User: I'm looking at a nanobody designed against a KANL3/Tex30 alpha/beta hydrolase-like domain-containing protein from a Dehalococcoidia bacterium.

Target: MFLKPTVSRAEGLVIGGKSMGGRIASMVAEEAGVAGVVCFGYPFHPPGKPDRLRTAHLEPIRTPVLILQGERDPFGRREEVAGYGLSEQVRLHWLVDGDHGLKPRKASGRTEAENLAEAVGEAARFVFEVTGG

Starting nanobody: QVQLVESGGGVVQAGGSLRLSCAASGSLADIDVMAWYRQAPGNVRRLVAAIYTRFGVENYEDSVRGRFTISRDNAENTVSLQMNSLKPEDTAIYYCNVFDMDLDFLIVKFSWGQGTQVTVSS

Co-folded model of the target and the binder:
Amino acid sequence: MFLKPTVSRAEGLVIGGKSMGGRIASMVAEEAGVAGVVCFGYPFHPPGKPDRLRTAHLEPIRTPVLILQGERDPFGRREEVAGYGLSEQVRLHWLVDGDHGLKPRKASGRTEAENLAEAVGEAARFVFEVTGG
Amino acid sequence: QVQLVESGGGVVQAGGSLRLSCAASGSLADIDVMAWYRQAPGNVRRLVAAIYTRFGVENYEDSVRGRFTISRDNAENTVSLQMNSLKPEDTAIYYCNVFDMDLDFLIVKFSWGQGTQVTVSS
Repeated sequence: MFLKPTVSRAEGLVIGGKSMGGRIASMVAEEAGVAGVVCFGYPFHPPGKPDRLRTAHLEPIRTPVLILQGERDPFGRREEVAGYGLSEQVRLHWLVDGDHGLKPRKASGRTEAENLAEAVGEAARFVFEVTGG
Repeated sequence: QVQLVESGGGVVQAGGSLRLSCAASGSLADIDVMAWYRQAPGNVRRLVAAIYTRFGVENYEDSVRGRFTISRDNAENTVSLQMNSLKPEDTAIYYCNVFDMDLDFLIVKFSWGQGTQVTVSS
């Protein structure tokens, strides 16, 4: 029996995107053999149709997935997502008062730039965790 | 393809300063995220500081906030990390990396270089 070096483990492929692009990336992740998936604003259900969930593949998924989600995202609000049966490999990071574009309302005391910077920072940390570690 | 080389490490007394540099073999003009990472002996590689050029915003690990400053020099095609008030716990191999973060479509592939050793003695 031969032990193979794990050099390719120090290099990895992370895929993802916003909304539909992030969902598609999460759906192909295991077949593509990627190290992780990043979704900016996952479309858990169509607005106004909370029963039309798009989470079936996320329940058994073994590939790490980071979802950067606005708390007020009409495609999946924080209160709704808390009740979903997602794999332990799926990590949610909530952006304060953010909508589907992570943009907070003016009264929240947060700016769009702050939410985006936070989201990009968490994505970078995640990319390191799944490719470097 | 952009290749990155870290430099500027060394041995320094606690409380001292070092400036790390990350030189790129290709253009950084279209790169959105530039980051420094470190790996202490026996630990995983962790993000230390990042700059998001699109927004001009810097993000730091809590343990280095106020002591480290990440910066980009467009003219020299480099990313730097100024490290002040160094502590023994900052001892690590430091690595830089960069990637384009397109929120609509993200593909990131990392290769890690040799890094540059920073040793802080008490």

How does it sit?

Model: Every structure and binding outcome here comes from computation, not experiment. Numbering runs sequentially along each chain, without an antibody scheme.

The binder's CDR3 lies along a target strand, making backbone hydrogen bonds from Val108 to target Val14, Leu106 to target Gly16, and Leu103 and Asp104 to target Lys18. The binder's Tyr52, Phe55 and Val57 in CDR2, with Phe99, Met101 and Phe110 in CDR3, cover a largely nonpolar helical surface from target Leu116 to Val127. Framework Tyr37 meets target Phe128. This design is the initial running best, on which mutants are built until one displaces it.

User: What does L28I do in CDR1?

Model: Predicted affinity is lower. The binder's Leu28 has no consistent target contact, and the mutant has no reliable pose, so contacts don't explain the loss.

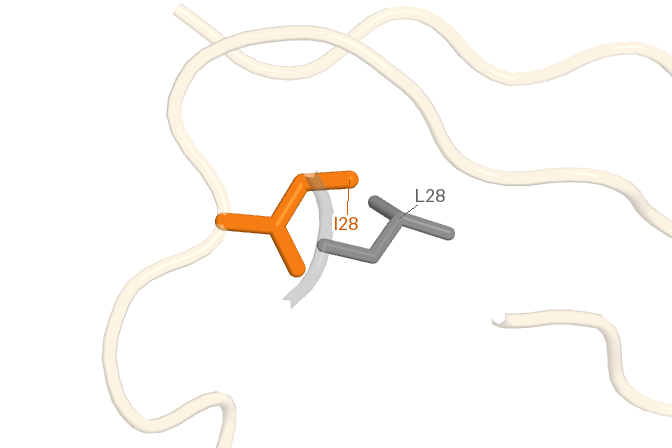
L28I, with no target residue near enough to draw; close-ups show old side chains in gray, new ones in orange and target residues in blue. Each close-up shows one of several predicted models, with close polar atoms joined by dashes; the text goes by what most predictions agree on, which may be fewer bonds.

User: How about F55L, D104H, F105Y and K109R together?

Model: This mutant is expected to be a weaker binder, and its placement is uncertain. Binder Phe55 originally rests on target Leu116, while Phe105 and Lys109 only graze the strand region. Losing the ring at 55 could matter, but no edit is isolated.

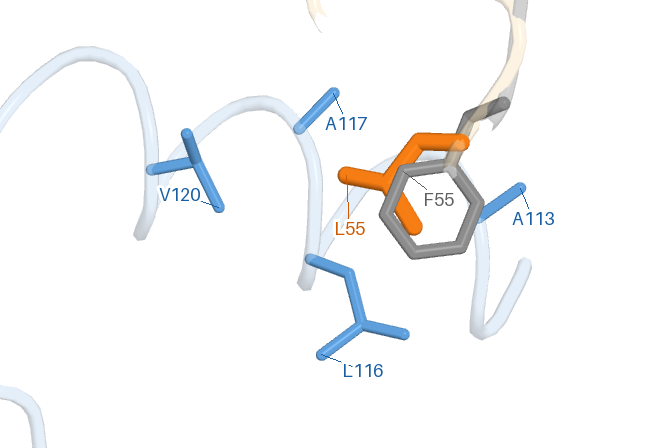
F55L laid onto the earlier pose, beside target Ala113, Leu116, Ala117 and Val120.

User: And F55W, F99V, L103F and D104K?

Model: Predicted binding is weaker, with no trustworthy pose. The set shrinks binder Phe99, which contacts target Ala124, and puts a positive charge where binder Asp104 meets the backbone of target Lys18. Either might be costly.

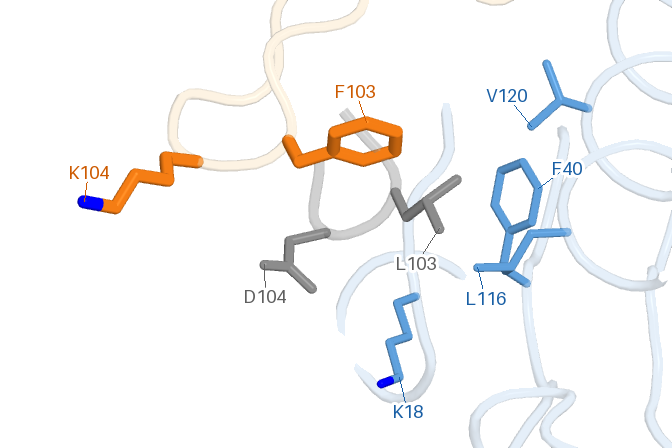
L103F and D104K overlaid on the earlier pose, with target Lys18, Phe40, Leu116 and Val120.

User: What happens with F55L, F99I, V108I and S111A?

Model: The combination is predicted to diminish binding. It removes the binder's rings against target Leu116 and Ala124, which may leave the helical surface poorly covered. Without a dependable pose, that remains a guess.

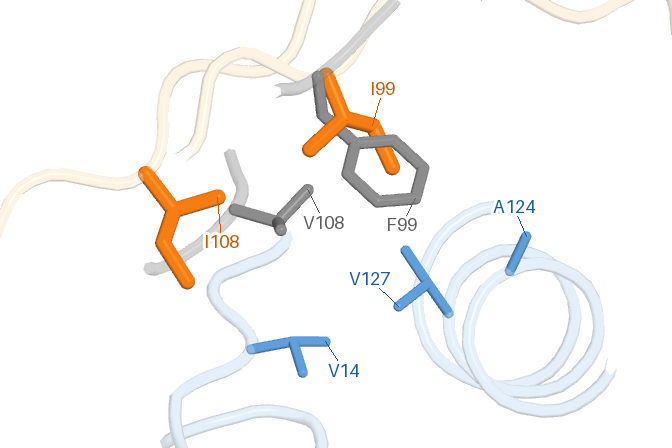
V108I and F99I placed on the earlier pose, near target Val14, Ala124 and Val127.

User: What about Y52L, F55Y, F105R and L106S?

Model: Together they are predicted to be harmful, and the binding position is unresolved. Binder Tyr52 covers target Val120 and Gly121, and binder Leu106 lies against target Gly16 and Val38. Leucine and serine, respectively, would offer less nonpolar surface, though the cause could lie in the other edits.

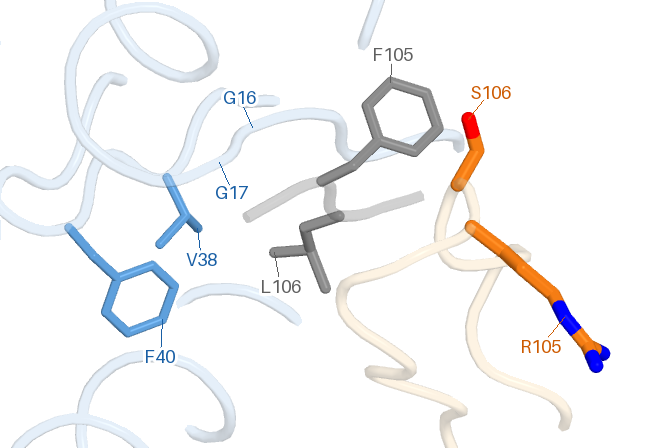
L106S and F105R superimposed on the earlier pose, with target Gly16, Gly17, Val38 and Phe40.

User: How do M101I, D102N, F105E and K109R fare?

Model: Predicted affinity is lower, and no convincing pose emerges. Of the replaced binder residues, only Met101 has substantial contacts, with target Phe40, Val120 and Ala123. A branched isoleucine may fit there less well. The starting design remains the running best.

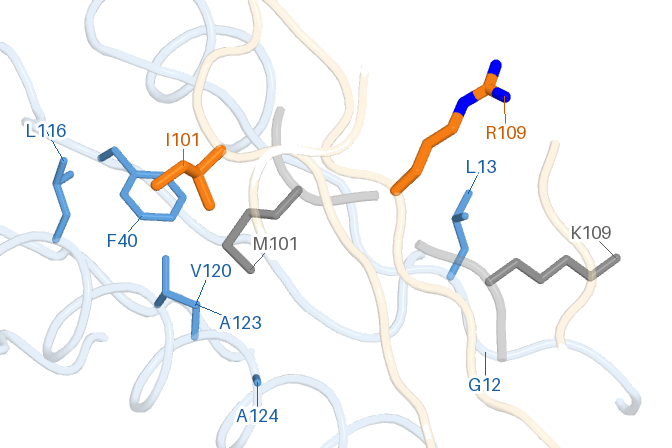
M101I and K109R, with target residues including Gly12, Leu13, Phe40 and Val120.

User: What does V33R do in CDR1?

Model: Predicted binding is much stronger, making this the running best. Binder Val33 only brushes target Val120, whereas arginine lies against both Val120 and Ala124. Those partners are nonpolar, so its long side chain may be supplying reach and surface.

The pose also shifts. The binder's Tyr52, Phe55 and Phe99 gain target Ala117, Ala113 and Val120, respectively. Binder Met101 leaves target Val120 and Ala123, and binder Asp104 loses its hydrogen bond to target Lys18.

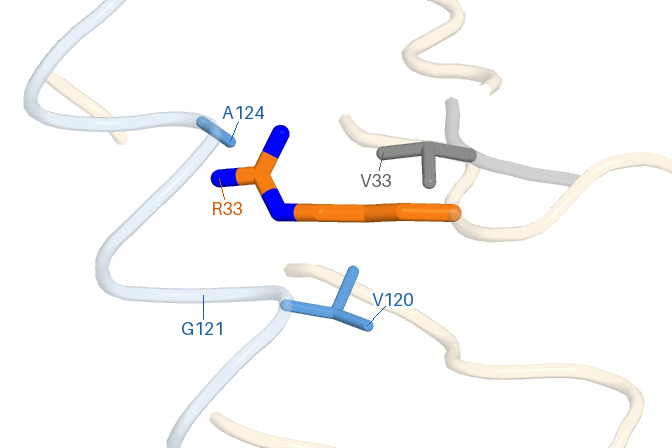
V33R beside target Val120, Gly121 and Ala124.

User: With V33R carried forward, what about Y52F and F110Y?

Model: This mutant is expected to be a far weaker binder. Binder position 52 keeps its contacts without the hydroxyl. Binder Tyr110 still touches target Val127 and Phe128 but loses Ala124, and binder Phe55 loses target Ala117 and Val120. A hydroxyl may suit the nonpolar patch at 110 poorly, but the edits can't be separated.

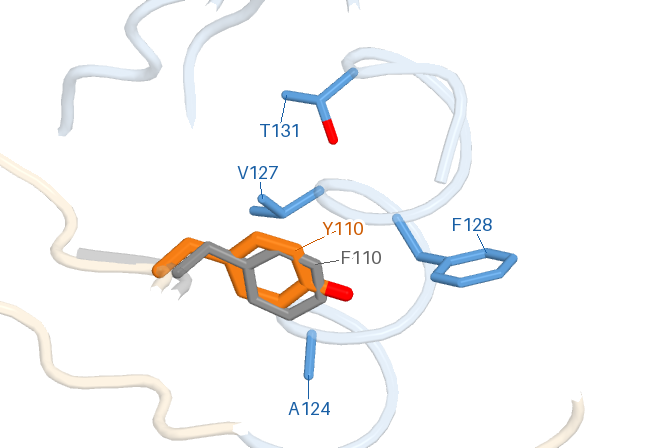
F110Y with target Ala124, Val127, Phe128 and Thr131.

User: And F99Y with F110L?

Model: Predicted affinity is much lower, with no reliable pose. In the running best, both binder phenylalanines touch target Ala124 and Val127. Burying a hydroxyl at 99 or shortening 110 could disturb this shared patch.

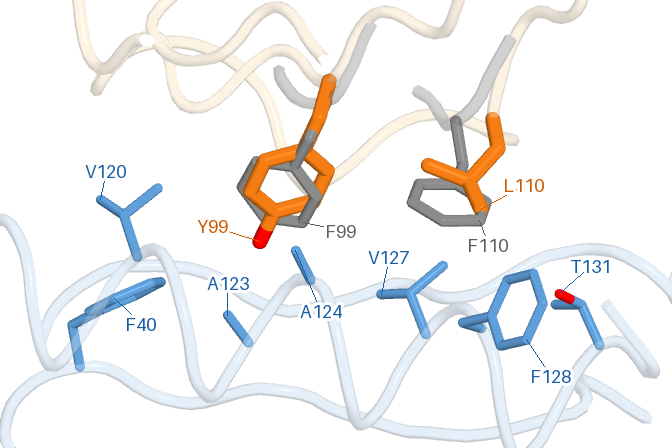
F99Y and F110L, with target residues including Val120, Ala124, Val127 and Phe128.

User: What comes of F55Y and L106M?

Model: The pair is predicted to boost binding, and both edits join the running best. Binder Tyr55 keeps the phenylalanine's contacts with target Ala113, Leu116, Ala117 and Val120. Binder Met106 retains the backbone bond to target Gly16 while trading target Gly21 for Ile24 and Ala25. Its flexible reach toward that helix may help, though neither edit appears alone.

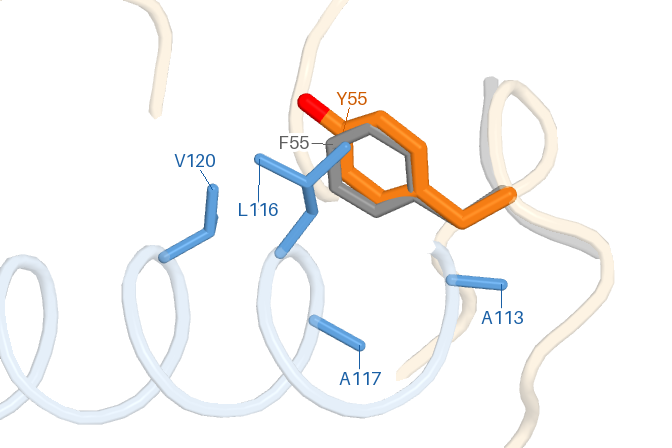
F55Y against target Ala113, Leu116, Ala117 and Val120.

User: What about F110M alone?

Model: It is predicted to be harmless, with binding about unchanged, so the running best stays. Methionine touches the same target Ala124, Val127 and Phe128, suggesting that a ring is unnecessary here. Elsewhere, binder Leu103 gains target Gly16, Gly17 and Phe40, while binder Arg33, Met101 and Ile107 lose target Val120, Gly16 and Leu13, respectively.

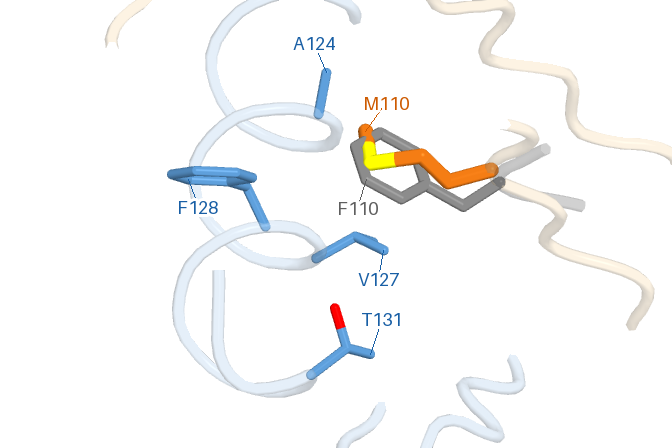
F110M beside target Ala124, Val127, Phe128 and Thr131.

User: And M101I by itself?

Model: Predicted binding is weaker. Binder Met101 reaches target Gly16, Gly17 and Phe40, but isoleucine keeps only Phe40. Binder Met106 also swaps target Ile24 for Gly21. Glycines leave the strand's backbone exposed, and the shorter, branched side chain probably cannot reach it.

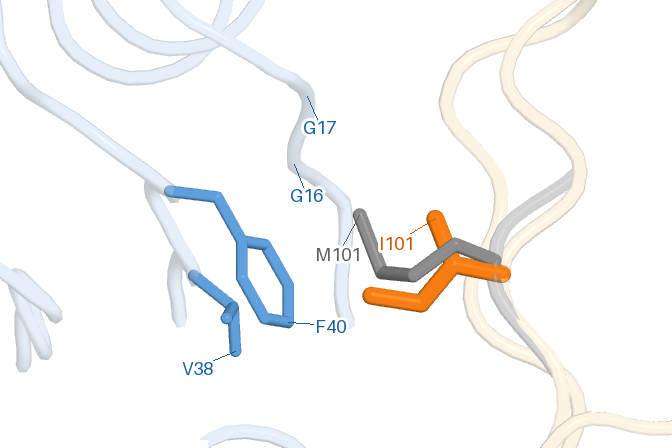
M101I with target Gly16, Gly17, Val38 and Phe40.

User: How about F99P, M101P, M106D and F110L?

Model: The set is predicted to be very harmful, and the pose is uncertain. All the replaced binder residues make nonpolar contacts. Prolines could distort CDR3, and aspartate would bring a charge to where methionine meets target Ile24 and Ala25.

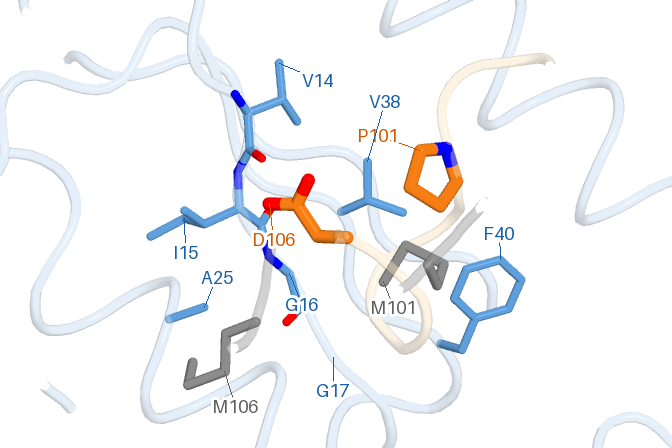
M106D and M101P laid onto the earlier pose, with target residues including Gly16, Ala25, Val38 and Phe40.

User: What does R33K do?

Model: It is predicted to diminish binding sharply. Lysine touches target Val120 and Ala124 just as arginine does, so the contacts don't explain this. Positive charge alone seems insufficient; arginine's extra length or flat guanidinium group may matter.

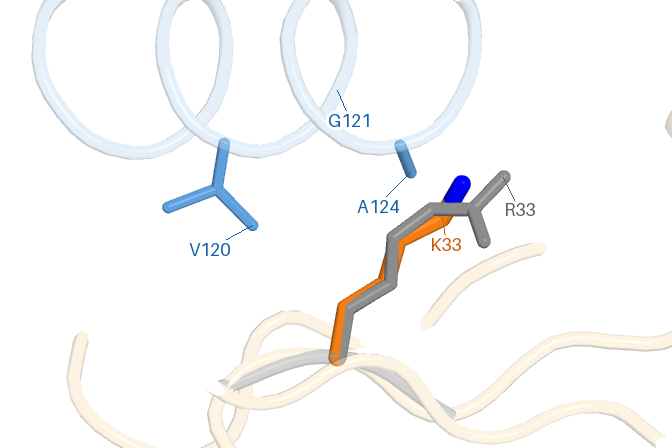
R33K beside target Val120, Gly121 and Ala124.

User: And T53P, L103F, V108I and F110M?

Model: Predicted affinity is higher, and this mutant becomes the running best. Binder Leu103 only skims target Gly17 and Lys18, whereas phenylalanine lies against Gly16, Gly17, Lys18 and Phe40. Binder Ile108 keeps its backbone bond to target Val14 and its contacts with Val14 and Ile15, and adds Val38. Binder Met110 preserves the old contacts, and position 53 has no consistent ones before or after. Binder Met101 trades target Gly16 for Val120, which binder Arg33 and Tyr55 lose.

Fuller coverage of the strands is a plausible reason, since F110M alone changes little. However, L103F and V108I each also appear in an earlier losing mutant, and neither is isolated.

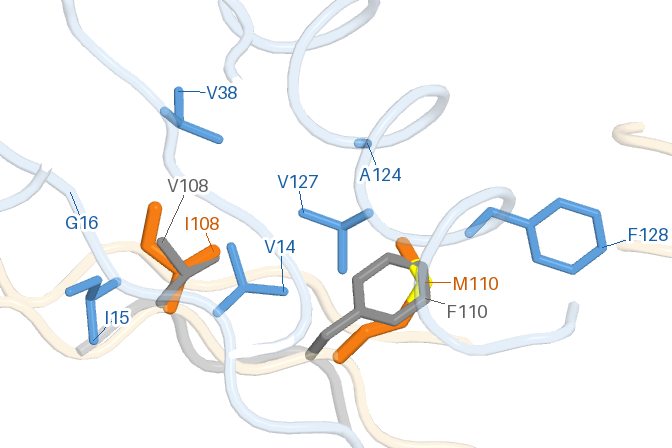
V108I and F110M, with target residues including Val14, Ile15, Val38, Val127 and Phe128.

User: Which design is best overall?

Model: That last mutant, carrying V33R, T53P, F55Y, L103F, L106M, V108I and F110M. It is expected to be a far stronger binder than the start, and its modelled interface is confident.

Final nanobody: QVQLVESGGGVVQAGGSLRLSCAASGSLADIDRMAWYRQAPGNVRRLVAAIYPRYGVENYEDSVRGRFTISRDNAENTVSLQMNSLKPEDTAIYYCNVFDMDFDFMIIKMSWGQGTQVTVSS

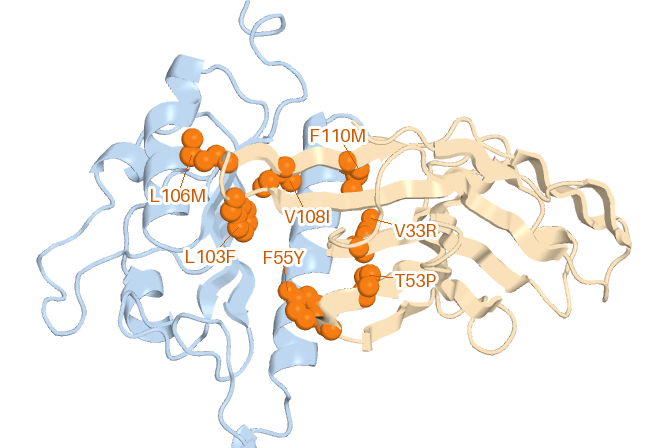
The final complex, with the target pale blue, the binder pale orange and side chains that differ from the start as orange spheres.

User: What does this target want from a binder?

Model: The predictions favor a CDR3 that hydrogen-bonds to the backbone of target Val14 and Gly16, surrounded by nonpolar side chains. On the binder, that means methionine at 101 and, with less certain individual credit, Phe103, Met106 and Ile108.

On the helical surface, they favor arginine at binder position 33, the clearest single gain. The best design also keeps aromatic rings at 52, 55 and 99 over target Ala113 to Val127, while phenylalanine or methionine suits 110. Framework Tyr37, Arg45 and Trp112 surround target Phe128.

They disfavor lysine or the original valine at binder position 33, and isoleucine at 28 or 101. Losing the rings at 52, 55 or 99, adding a hydroxyl at 99 or 110, putting leucine at 110, making 106 polar and placing prolines in CDR3 also look risky, although that evidence comes only from combined edits.